Sequence changes in a minibinder against phosphopantetheine adenylyltransferase

The starting design is an 82-residue minibinder, largely helical with a strand near its N-terminus, and it has no reliably predicted position on its target. That target is phosphopantetheine adenylyltransferase from Cereibacter sphaeroides, an enzyme of coenzyme A biosynthesis. All structures and outcomes here are computed rather than measured, and real binding may differ.

Target sequence: MRIGLYPGTFDPLTLGHLDIIQRAMALVDRLVIGVAINRDKGPLFSLEERVRMVESECRAIAANGGEIVVHPFENLLIDCARDVGASVILRGLRAVADFEYEFQMVGMNRALDAGIETVFLMADARRQAIASKLVKEIARLGGDVSSFVTPDVGAALMAKYR

Starting binder sequence: DRAGMYVIFTVHFAAVKDPAAYMQLMRNLMRMHDLGLAGDEDGVRRYFASLSPRDRRAARRVFERSGASYFLRLVNEVEAAE

Predicted structure:
Amino acid sequence: MRIGLYPGTFDPLTLGHLDIIQRAMALVDRLVIGVAINRDKGPLFSLEERVRMVESECRAIAANGGEIVVHPFENLLIDCARDVGASVILRGLRAVADFEYEFQMVGMNRALDAGIETVFLMADARRQAIASKLVKEIARLGGDVSSFVTPDVGAALMAKYR
Amino acid sequence: DRAGMYVIFTVHFAAVKDPAAYMQLMRNLMRMHDLGLAGDEDGVRRYFASLSPRDRRAARRVFERSGASYFLRLVNEVEAAE
């Protein structure tokens, strides 16, 4: 059984995240979606809201032969990977600047555990990955976010900024 | 056709012998991907053309393994013109 970990804050979950999740399901038997608690960063959505959002949106993806598990965490990523039995960490990349940060973090994980692979998935142009921070800013300004999030997530964003 | 822009790049860091070459490959892939997302096909071609033969082969291999037909078309155009 190959178990993969896809970590993120998911504040909110975007179509870019879902594209990565769909593609990751082809690489592993079980995908653990690690939801970073991030208390000190003040996410817009509570941990419970983000977990429910991920569970709800991923239900259709987990239809056949694969398994998606949602796992909140606030320890080191490598320790989270050990906790869930993951041998693969999956990362989405959306910009060159994020790549250097991600490589430094992956290098640190390698120093702690040489047995873990990291897979970088670059988003499809049709579902261009956009930072959740920018999606929130567009929503705050009354802009249309329907190209970046699902209808249900879009409604949740609108509710936050009424 | 932008459907062929999907790229998968696997790193098993315990086996990496030349980290600088890996970092350069990642930068090259990300740069061409950003140019493709912007619709700048001439930018993709020019960037690929600026790469060393080694860096071209490394990027092409990733595109081939990924089935990245969008990027494969553009890099083939560069090499056919040389």
């Amino acid at each position: 059984m190959r178990i993969g970990l896809y970590p993120g804050t998911f504040d909110p979950l975007t179509l870019g995240h879902l594209d990565i999740i769909q593609r990751a399901m082809a690489l592993v038997d079980r995908l653990v979606i690690g939801v970073a608690i991030n208390r000190d960063k003040g996410p817009l959505f509570s941990l419970e809201e983000r977990v429910r959002m991920v569970e709800s949106e991923c239900r259709a993806i987990a239809a056949n032969g694969g398994e998606i598990v949602v796992h909140p965490f606030e320890n080191l990523l490598i320790d989270c990977a050990r906790d869930v039995g993951a041998s693969v960490i999956l990362r989405g990349l959306r910009a060159v600047a994020d790549f250097e940060y991600e490589f430094q973090m992956v290098g640190m994980n390698r120093a702690l555990d040489a047995g873990i692979e990291t897979v970088f998935l670059m988003a499809d142009a049709r579902r261009q990955a956009i930072a959740s921070k920018l999606v929130k800013e567009i929503a705050r300004l009354g802009g249309d976010v329907s190209s970046f999030v699902t209808p249900d997530v879009g409604a949740a964003l609108m509710a936050k900024y009424r | 056709d932008r459907a062929g822009m999907y790229v998968i790049f696997t790193v098993h860091f315990a086996a990496v012998k030349d980290p600088a070459a890996y970092m350069q490959l990642m930068r090259n892939l990300m740069r061409m991907h950003d140019l493709g997302l912007a619709g700048d096909e001439d930018g993709v071609r020019r960037y690929f053309a600026s790469l060393s033969p080694r860096d071209r082969r490394a990027a092409r291999r990733v595109f081939e393994r990924s089935g990245a037909s969008y990027f494969l078309r553009l890099v083939n155009e560069v090499e056919a013109a040389e």

Each design is built from, and compared with, the best one so far, called the reference. Initially that is the starting design.

Predicted binding by the F9Y+R27P design trails that of the reference. Binder Phe9, in the strand, gains a hydroxyl, while Arg27, in the first helix, becomes a proline. Proline lacks the backbone NH that a helix uses for hydrogen bonding, which may hurt, but neither design docks clearly and the two changes cannot be judged separately. Both are dropped.

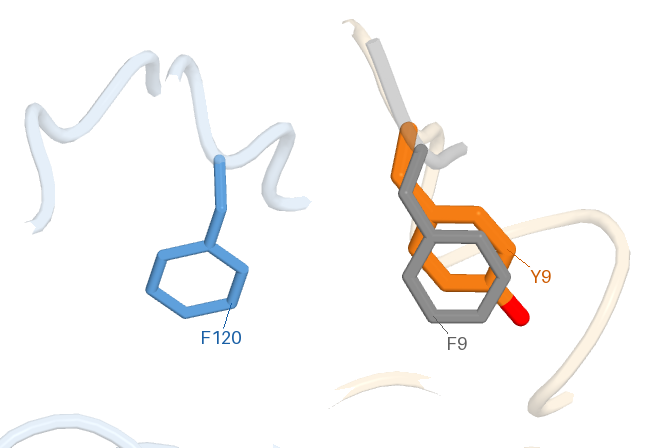
F9Y near target Phe120, with the old side chain gray, the new one orange and target residues blue. The close-ups each come from a single predicted structure, whose polar contacts are dashed; only those that persist from model to model count as bonds in the text.

After A3W+R27L, modelled binding moves downward. A bulky tryptophan replaces Ala3 in the binder's opening loop, and leucine removes the charge of Arg27. Adding hydrophobic surface in these places does not settle the binder on the target, so there are no contacts to explain the decline. The reference stands.

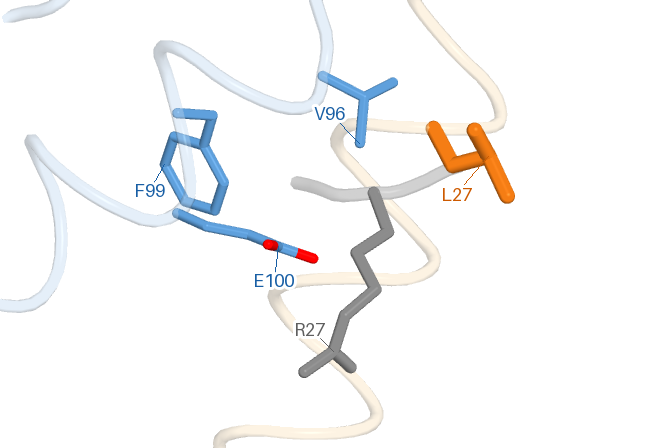
R27L beside target Val96, Phe99 and Glu100.

M23Y+H33W is expected to leave a weaker binder. Both changes put larger aromatic side chains on the binder's first helix, replacing flexible Met23 and polar His33. The rings may be hard to accommodate, although with the binder's placement still uncertain this is only a guess. Neither is kept.

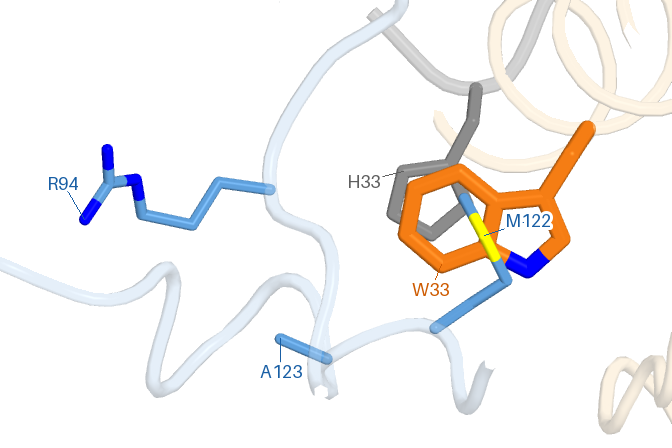
H33W with target Arg94, Met122 and Ala123.

As far as predicted binding goes, D34I is detrimental. It exchanges an acidic residue on the binder's first helix for a branched hydrophobic one. The binder has no dependable position with either, so contacts offer no explanation, and Asp34 stays.

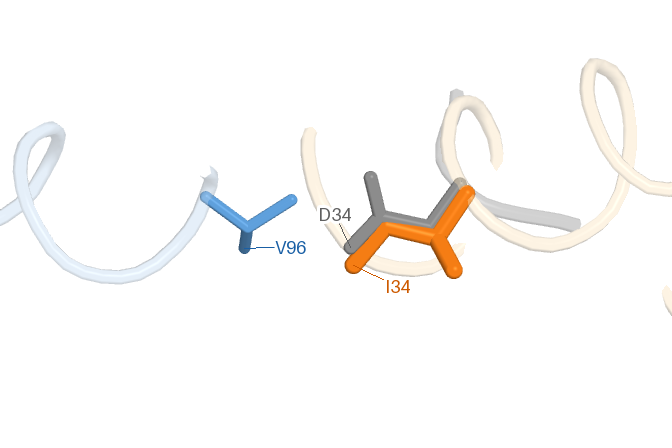
D34I near target Val96, with the old binder laid onto the new pose.

The binder with F9L+H12N is a stronger predicted hit than the reference, and it takes up a defined position. Binder Leu9 makes a backbone-to-backbone hydrogen bond with target Phe120, pairing the binder's strand with a strand of the target. In the following loop, binder Asn12 hydrogen bonds to the backbone of target Ala114. A smaller side chain at position 9 may let the strands meet while the amide secures the loop, but this design cannot divide the credit. It becomes the reference.

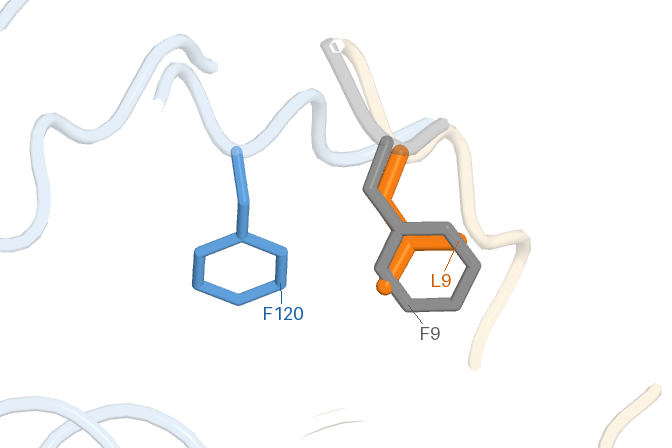
F9L next to target Phe120.

Carrying R2A+V11R, the binder is predicted to bind far worse than the reference. Binder Arg2, in the opening loop, only grazes target Asp124 in the reference. Binder Val11 does more, pairing its backbone with target Thr118 and resting against Thr118 and Phe120. With the changes, the defined position is lost. A long, charged arginine in valine's snug site is the likelier cause, though it is not tested alone. Both changes are discarded.

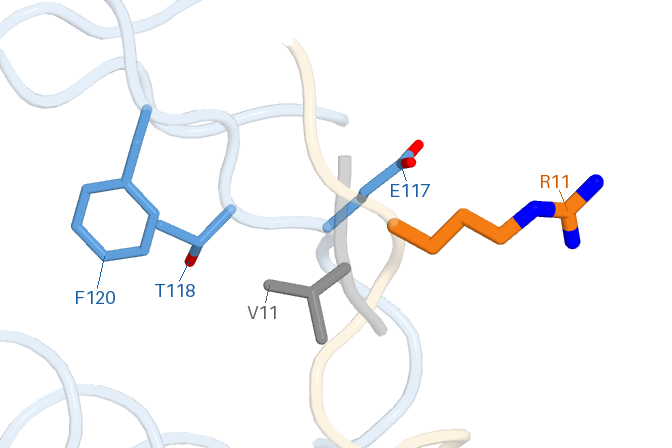
V11R with target Glu117, Thr118 and Phe120.

Computed binding by the L9R design falls far behind that of the reference. Binder Leu9 bonds to target Phe120 through the backbone, which arginine could in principle also do, yet the Arg9 binder no longer docks reliably. A side chain can therefore matter even when the contact belongs to the main chain. Perhaps leucine holds the strand in place in a way that a long, charged residue cannot. Leu9 remains.

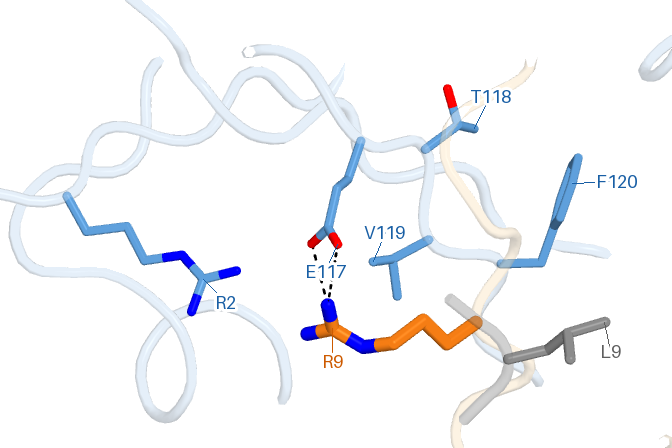
L9R alongside the target strand from Glu117 to Phe120.

After L29Y, modelled binding moves sharply downward. In the reference, Leu29 on the binder's first helix lies against target Met122, a good match of nonpolar side chains. With tyrosine there, no clear complex emerges. The site probably lacks room for a rigid ring or a partner for its hydroxyl, and leucine is retained.

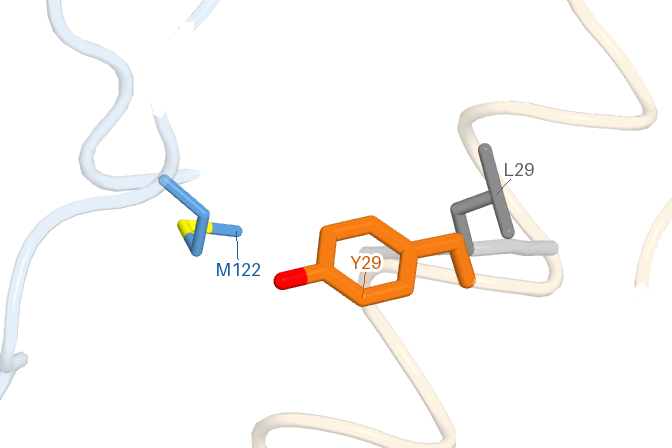
L29Y beside target Met122.

Y6Q+N12I leaves a much weaker binder in the prediction. Tyr6, in the binder's strand, leans on target Arg23 and Leu121, while binder Asn12 bonds to the backbone of target Ala114. Glutamine gives up the aromatic surface, isoleucine has no side-chain group for hydrogen bonding, and the binder's placement becomes uncertain. Either loss could be responsible, and the reference is unchanged.

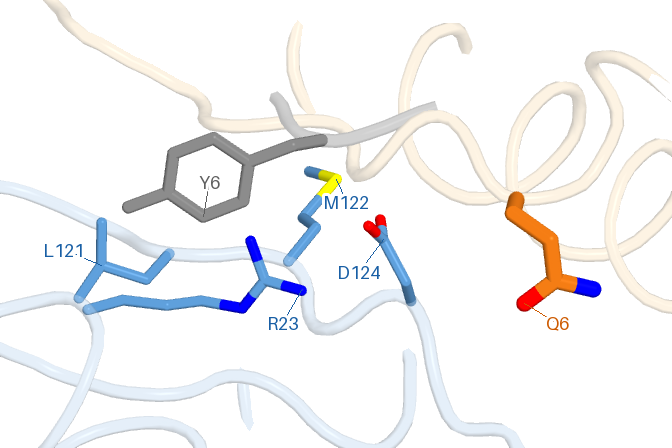
Y6Q near target Arg23 and Leu121, with the variant laid onto the earlier design's pose.

For binding the target, L9T is predicted to be detrimental. The backbone pairing of binder Leu9 with target Phe120 gives way to an unresolved arrangement. Threonine generally suits strands, so strand preference alone seems insufficient here. Taken with the arginine result, this suggests that leucine's size and nonpolar character both count. The change is dropped.

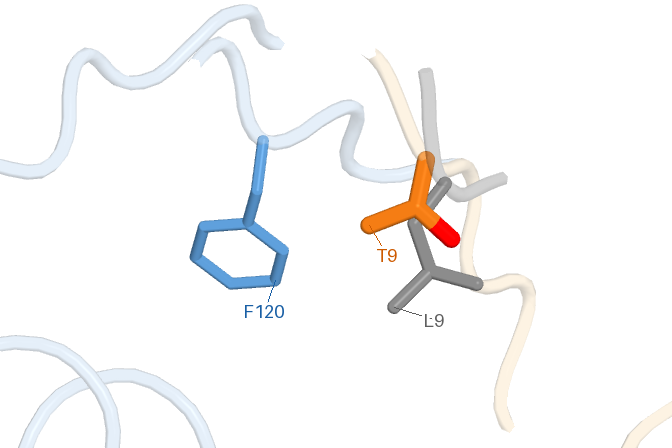
L9T near target Phe120.

With Y6D+H33Y, the binder is a stronger computed hit than the reference. Binder Asp6 trades tyrosine's packing against target Arg23 and Leu121 for a salt bridge with Arg23. Binder Tyr33 still touches target Met122 but lacks histidine's hydrogen bond to the backbone of target Ala123. Elsewhere, packing is lost between binder Val11 and target Thr118, and between binder Tyr22 and target Phe103. The new charge pair plausibly outweighs these losses, although the changes are not isolated. Both pass into the new reference.

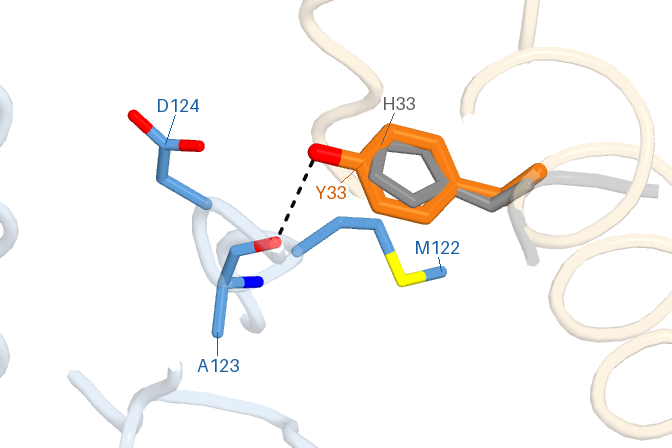
H33Y with target Met122, Ala123 and Asp124.

Carrying R2Y+L9F, the binder is expected to bind far worse. In the current reference, binder Arg2 lies against target Asp124 and forms a salt bridge with it, which tyrosine cannot do. Phenylalanine restores the starting residue where the binder's strand pairs with target Phe120. The binder again has no settled position, consistent with a preference for Leu9, though the missing charge may contribute. Neither change is kept.

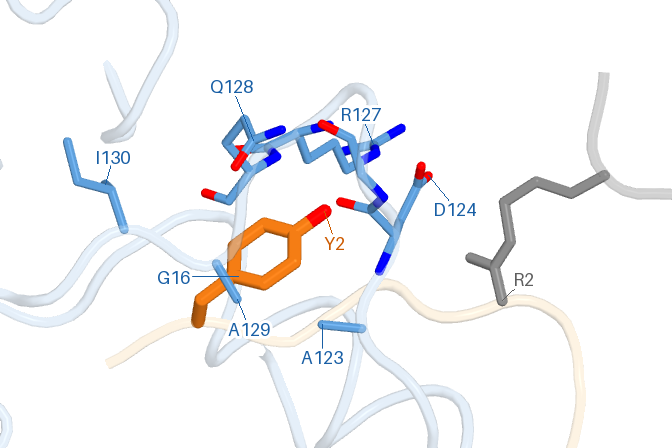
R2Y near target Asp124 and Arg127, with the variant laid onto the earlier design's pose.

Predicted binding by the F13I design resembles that of the reference. Phe13, in the loop after the binder's strand, nestles among target Phe103, Val106, Thr118 and Phe120. Isoleucine reaches only the helical side of this patch, Phe103 and Val106, while binder Met26 gains contact with target Phe120. A smaller hydrophobic residue seems adequate, perhaps because the methionine compensates. With no clear gain, the reference keeps Phe13.

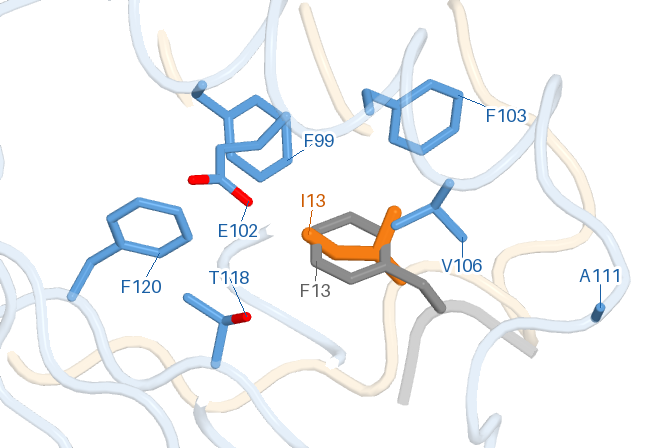
F13I among target Phe103, Val106, Thr118 and Phe120.

After Y22L, modelled binding moves upward. Tyr22, on the binder's first helix, contacts target Phe99, whereas leucine fits against both Phe99 and Phe103. Binder Ile8 also gains contact with target Leu27, and binder Met26 with target Phe120. A compact, wholly nonpolar side chain appears to suit this aromatic surface and may let the whole binder seat more closely. This design becomes the reference.

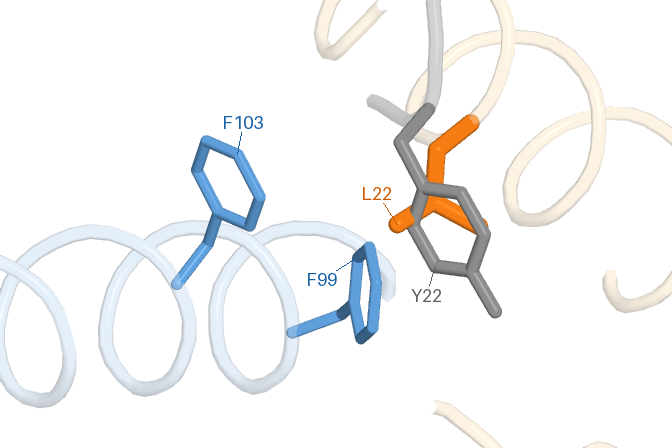
Y22L beside target Phe99 and Phe103.

L9H+T10E+A14M is predicted to leave a far weaker binder. In the reference, binder Leu9 pairs with target Phe120, binder Thr10 lies against target Glu117 and Val119, and binder Ala14 brushes target Leu112 from its loop. The new design cannot be placed with confidence. Histidine removes the apparently favored leucine, glutamate would bring a negative charge near Glu117, and methionine adds bulk. Any of these could contribute, and all are discarded.

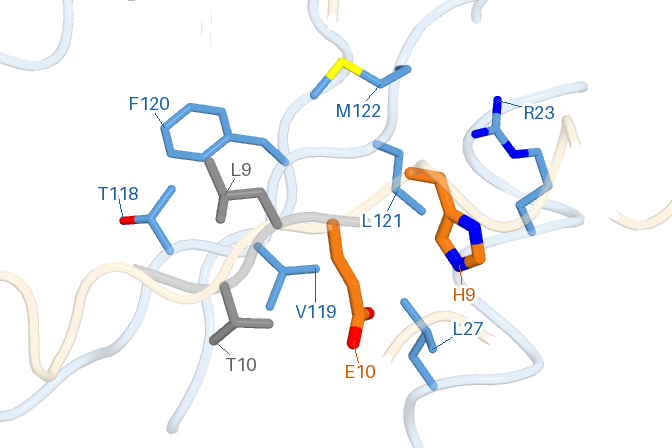
L9H+T10E near target Val119, Phe120 and Leu121, with the variant laid onto the earlier design's pose.

As far as computed binding goes, A15K+Y33H+D55S is beneficial. In the binder's loop, Lys15 just reaches target Ala114, where alanine has no lasting contact. Binder Tyr33, which in the current reference touches target Met122 and Ala123 and bonds to the Met122 backbone, reverts to a histidine that only rests on Met122. Position 55, on the binder's third helix, makes no consistent target contact before or after. Binder Asn12 gains packing against target Glu117, while binder Met26 loses target Phe120. These small shifts do not readily explain the improvement. All three changes are carried forward.

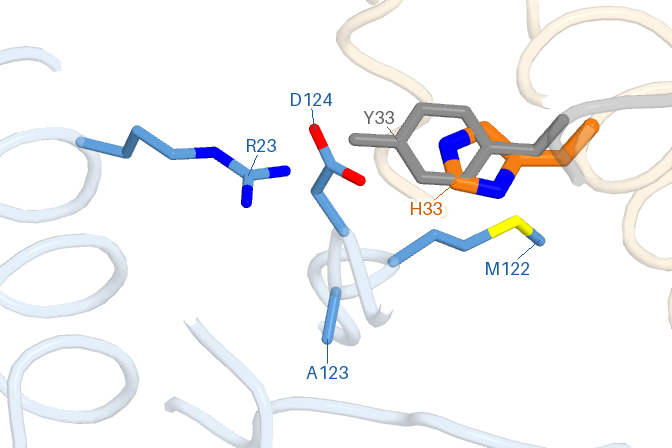
Y33H near target Met122, Ala123 and Asp124.

The binder with I8Y+F13P+L37E is a much weaker predicted hit. In the strand, binder Tyr8 keeps isoleucine's contacts with target Leu27 and Leu121 and adds Val119. Binder Pro13 retains only target Val106, giving up Phe103, Thr118 and Phe120. Target Phe103 also loses binder Met23 and meets binder Val16 instead. On the first helix, binder Leu37 lies against target Asp124 and Arg126, with a backbone hydrogen bond to the latter; Glu37 instead bonds to the backbone of target Ala125 and sits near the like charge of Asp124. A poorly filled hydrophobic patch and charge repulsion are both plausible costs. The reference stands.

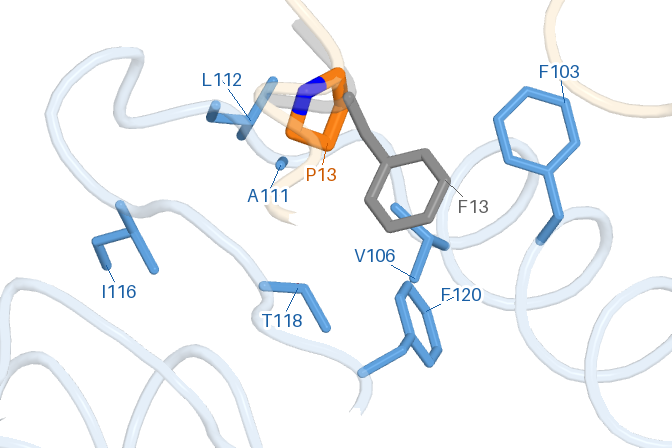
F13P among target Phe103, Val106, Thr118 and Phe120.

Carrying M30W+L37E, the binder is modelled to bind worse than the reference. Met30, on the binder's first helix, contacts target Ala95, Val96 and Met122, and tryptophan extends this to Leu93 and Arg94. Binder Glu37 replaces leucine's contacts with a salt bridge to target Arg126, but again lies close to target Asp124. Both designs containing Glu37 fare worse, which suggests repulsion without isolating it. Broader contact and a new salt bridge do not guarantee a better design, and neither change is kept.

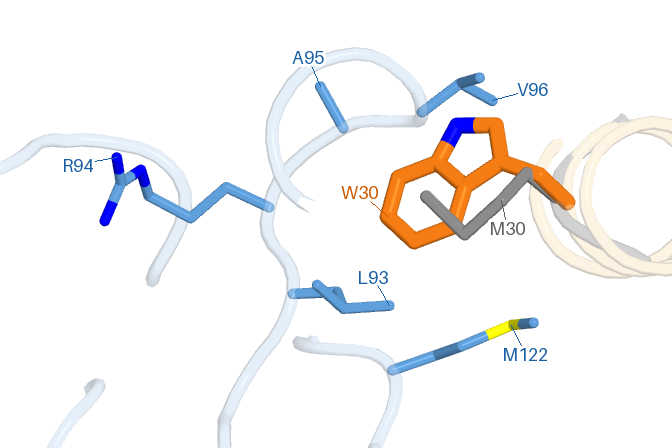
M30W with target Leu93, Arg94, Ala95, Val96 and Met122.

The best design overall is the one produced by A15K+Y33H+D55S. Since position 33 has returned to histidine, it differs from the start by Y6D+F9L+H12N+A15K+Y22L+D55S. It is predicted to bind far better than the starting design, with a confidently modelled interface.

Final binder sequence: DRAGMDVILTVNFAKVKDPAALMQLMRNLMRMHDLGLAGDEDGVRRYFASLSPRSRRAARRVFERSGASYFLRLVNEVEAAE

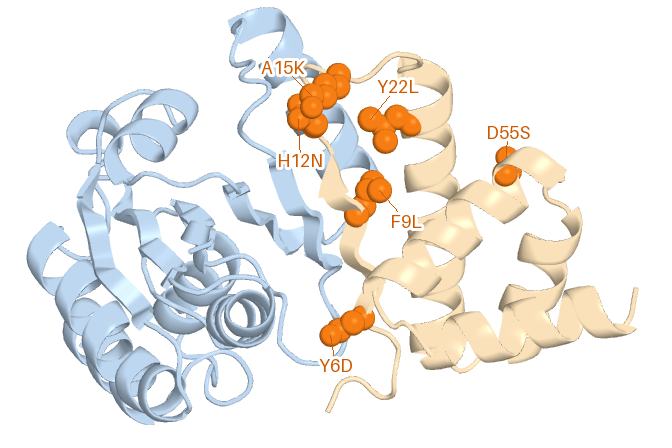
The whole final complex, with the target pale blue, the binder pale orange and side chains that differ from the start as orange spheres.

The predictions favor a binder that pairs a strand with the target's own, with the backbones of binder Val7, Leu9 and Val11 bonded to target Met122, Phe120 and Thr118, respectively. Leucine is the only residue tried at position 9 that accompanies a defined complex. Between these residues, binder Ile8 covers target Leu27 and Leu121 and binder Thr10 meets target Glu117 and Val119, while just past the strand Asn12 offers a hydrogen bond to target Ala114.

Beside the strand, the favored surface is hydrophobic. Binder position 13 takes phenylalanine or isoleucine against target Phe103 and Val106. The first helix supplies leucines and methionines, with Leu22 and Met23 on target Phe99 and Phe103, and Met26, Leu29 and Met30 around target Met122, joined there by His33. Complementary charges border this surface: binder Arg2 with target Asp19 and Asp124, binder Asp6 with target Arg23, and binder Arg27 with target Glu100.

The predictions most directly disfavor arginine or threonine at binder position 9 and tyrosine at 29. Combined changes also argue, less certainly, against charge at 10 or 11, proline at 13, and an acid in place of Leu37 beside target Asp124. Overall, they favor preserving the strand pairing and matching each side chain's size and charge to its site over simply adding bulk.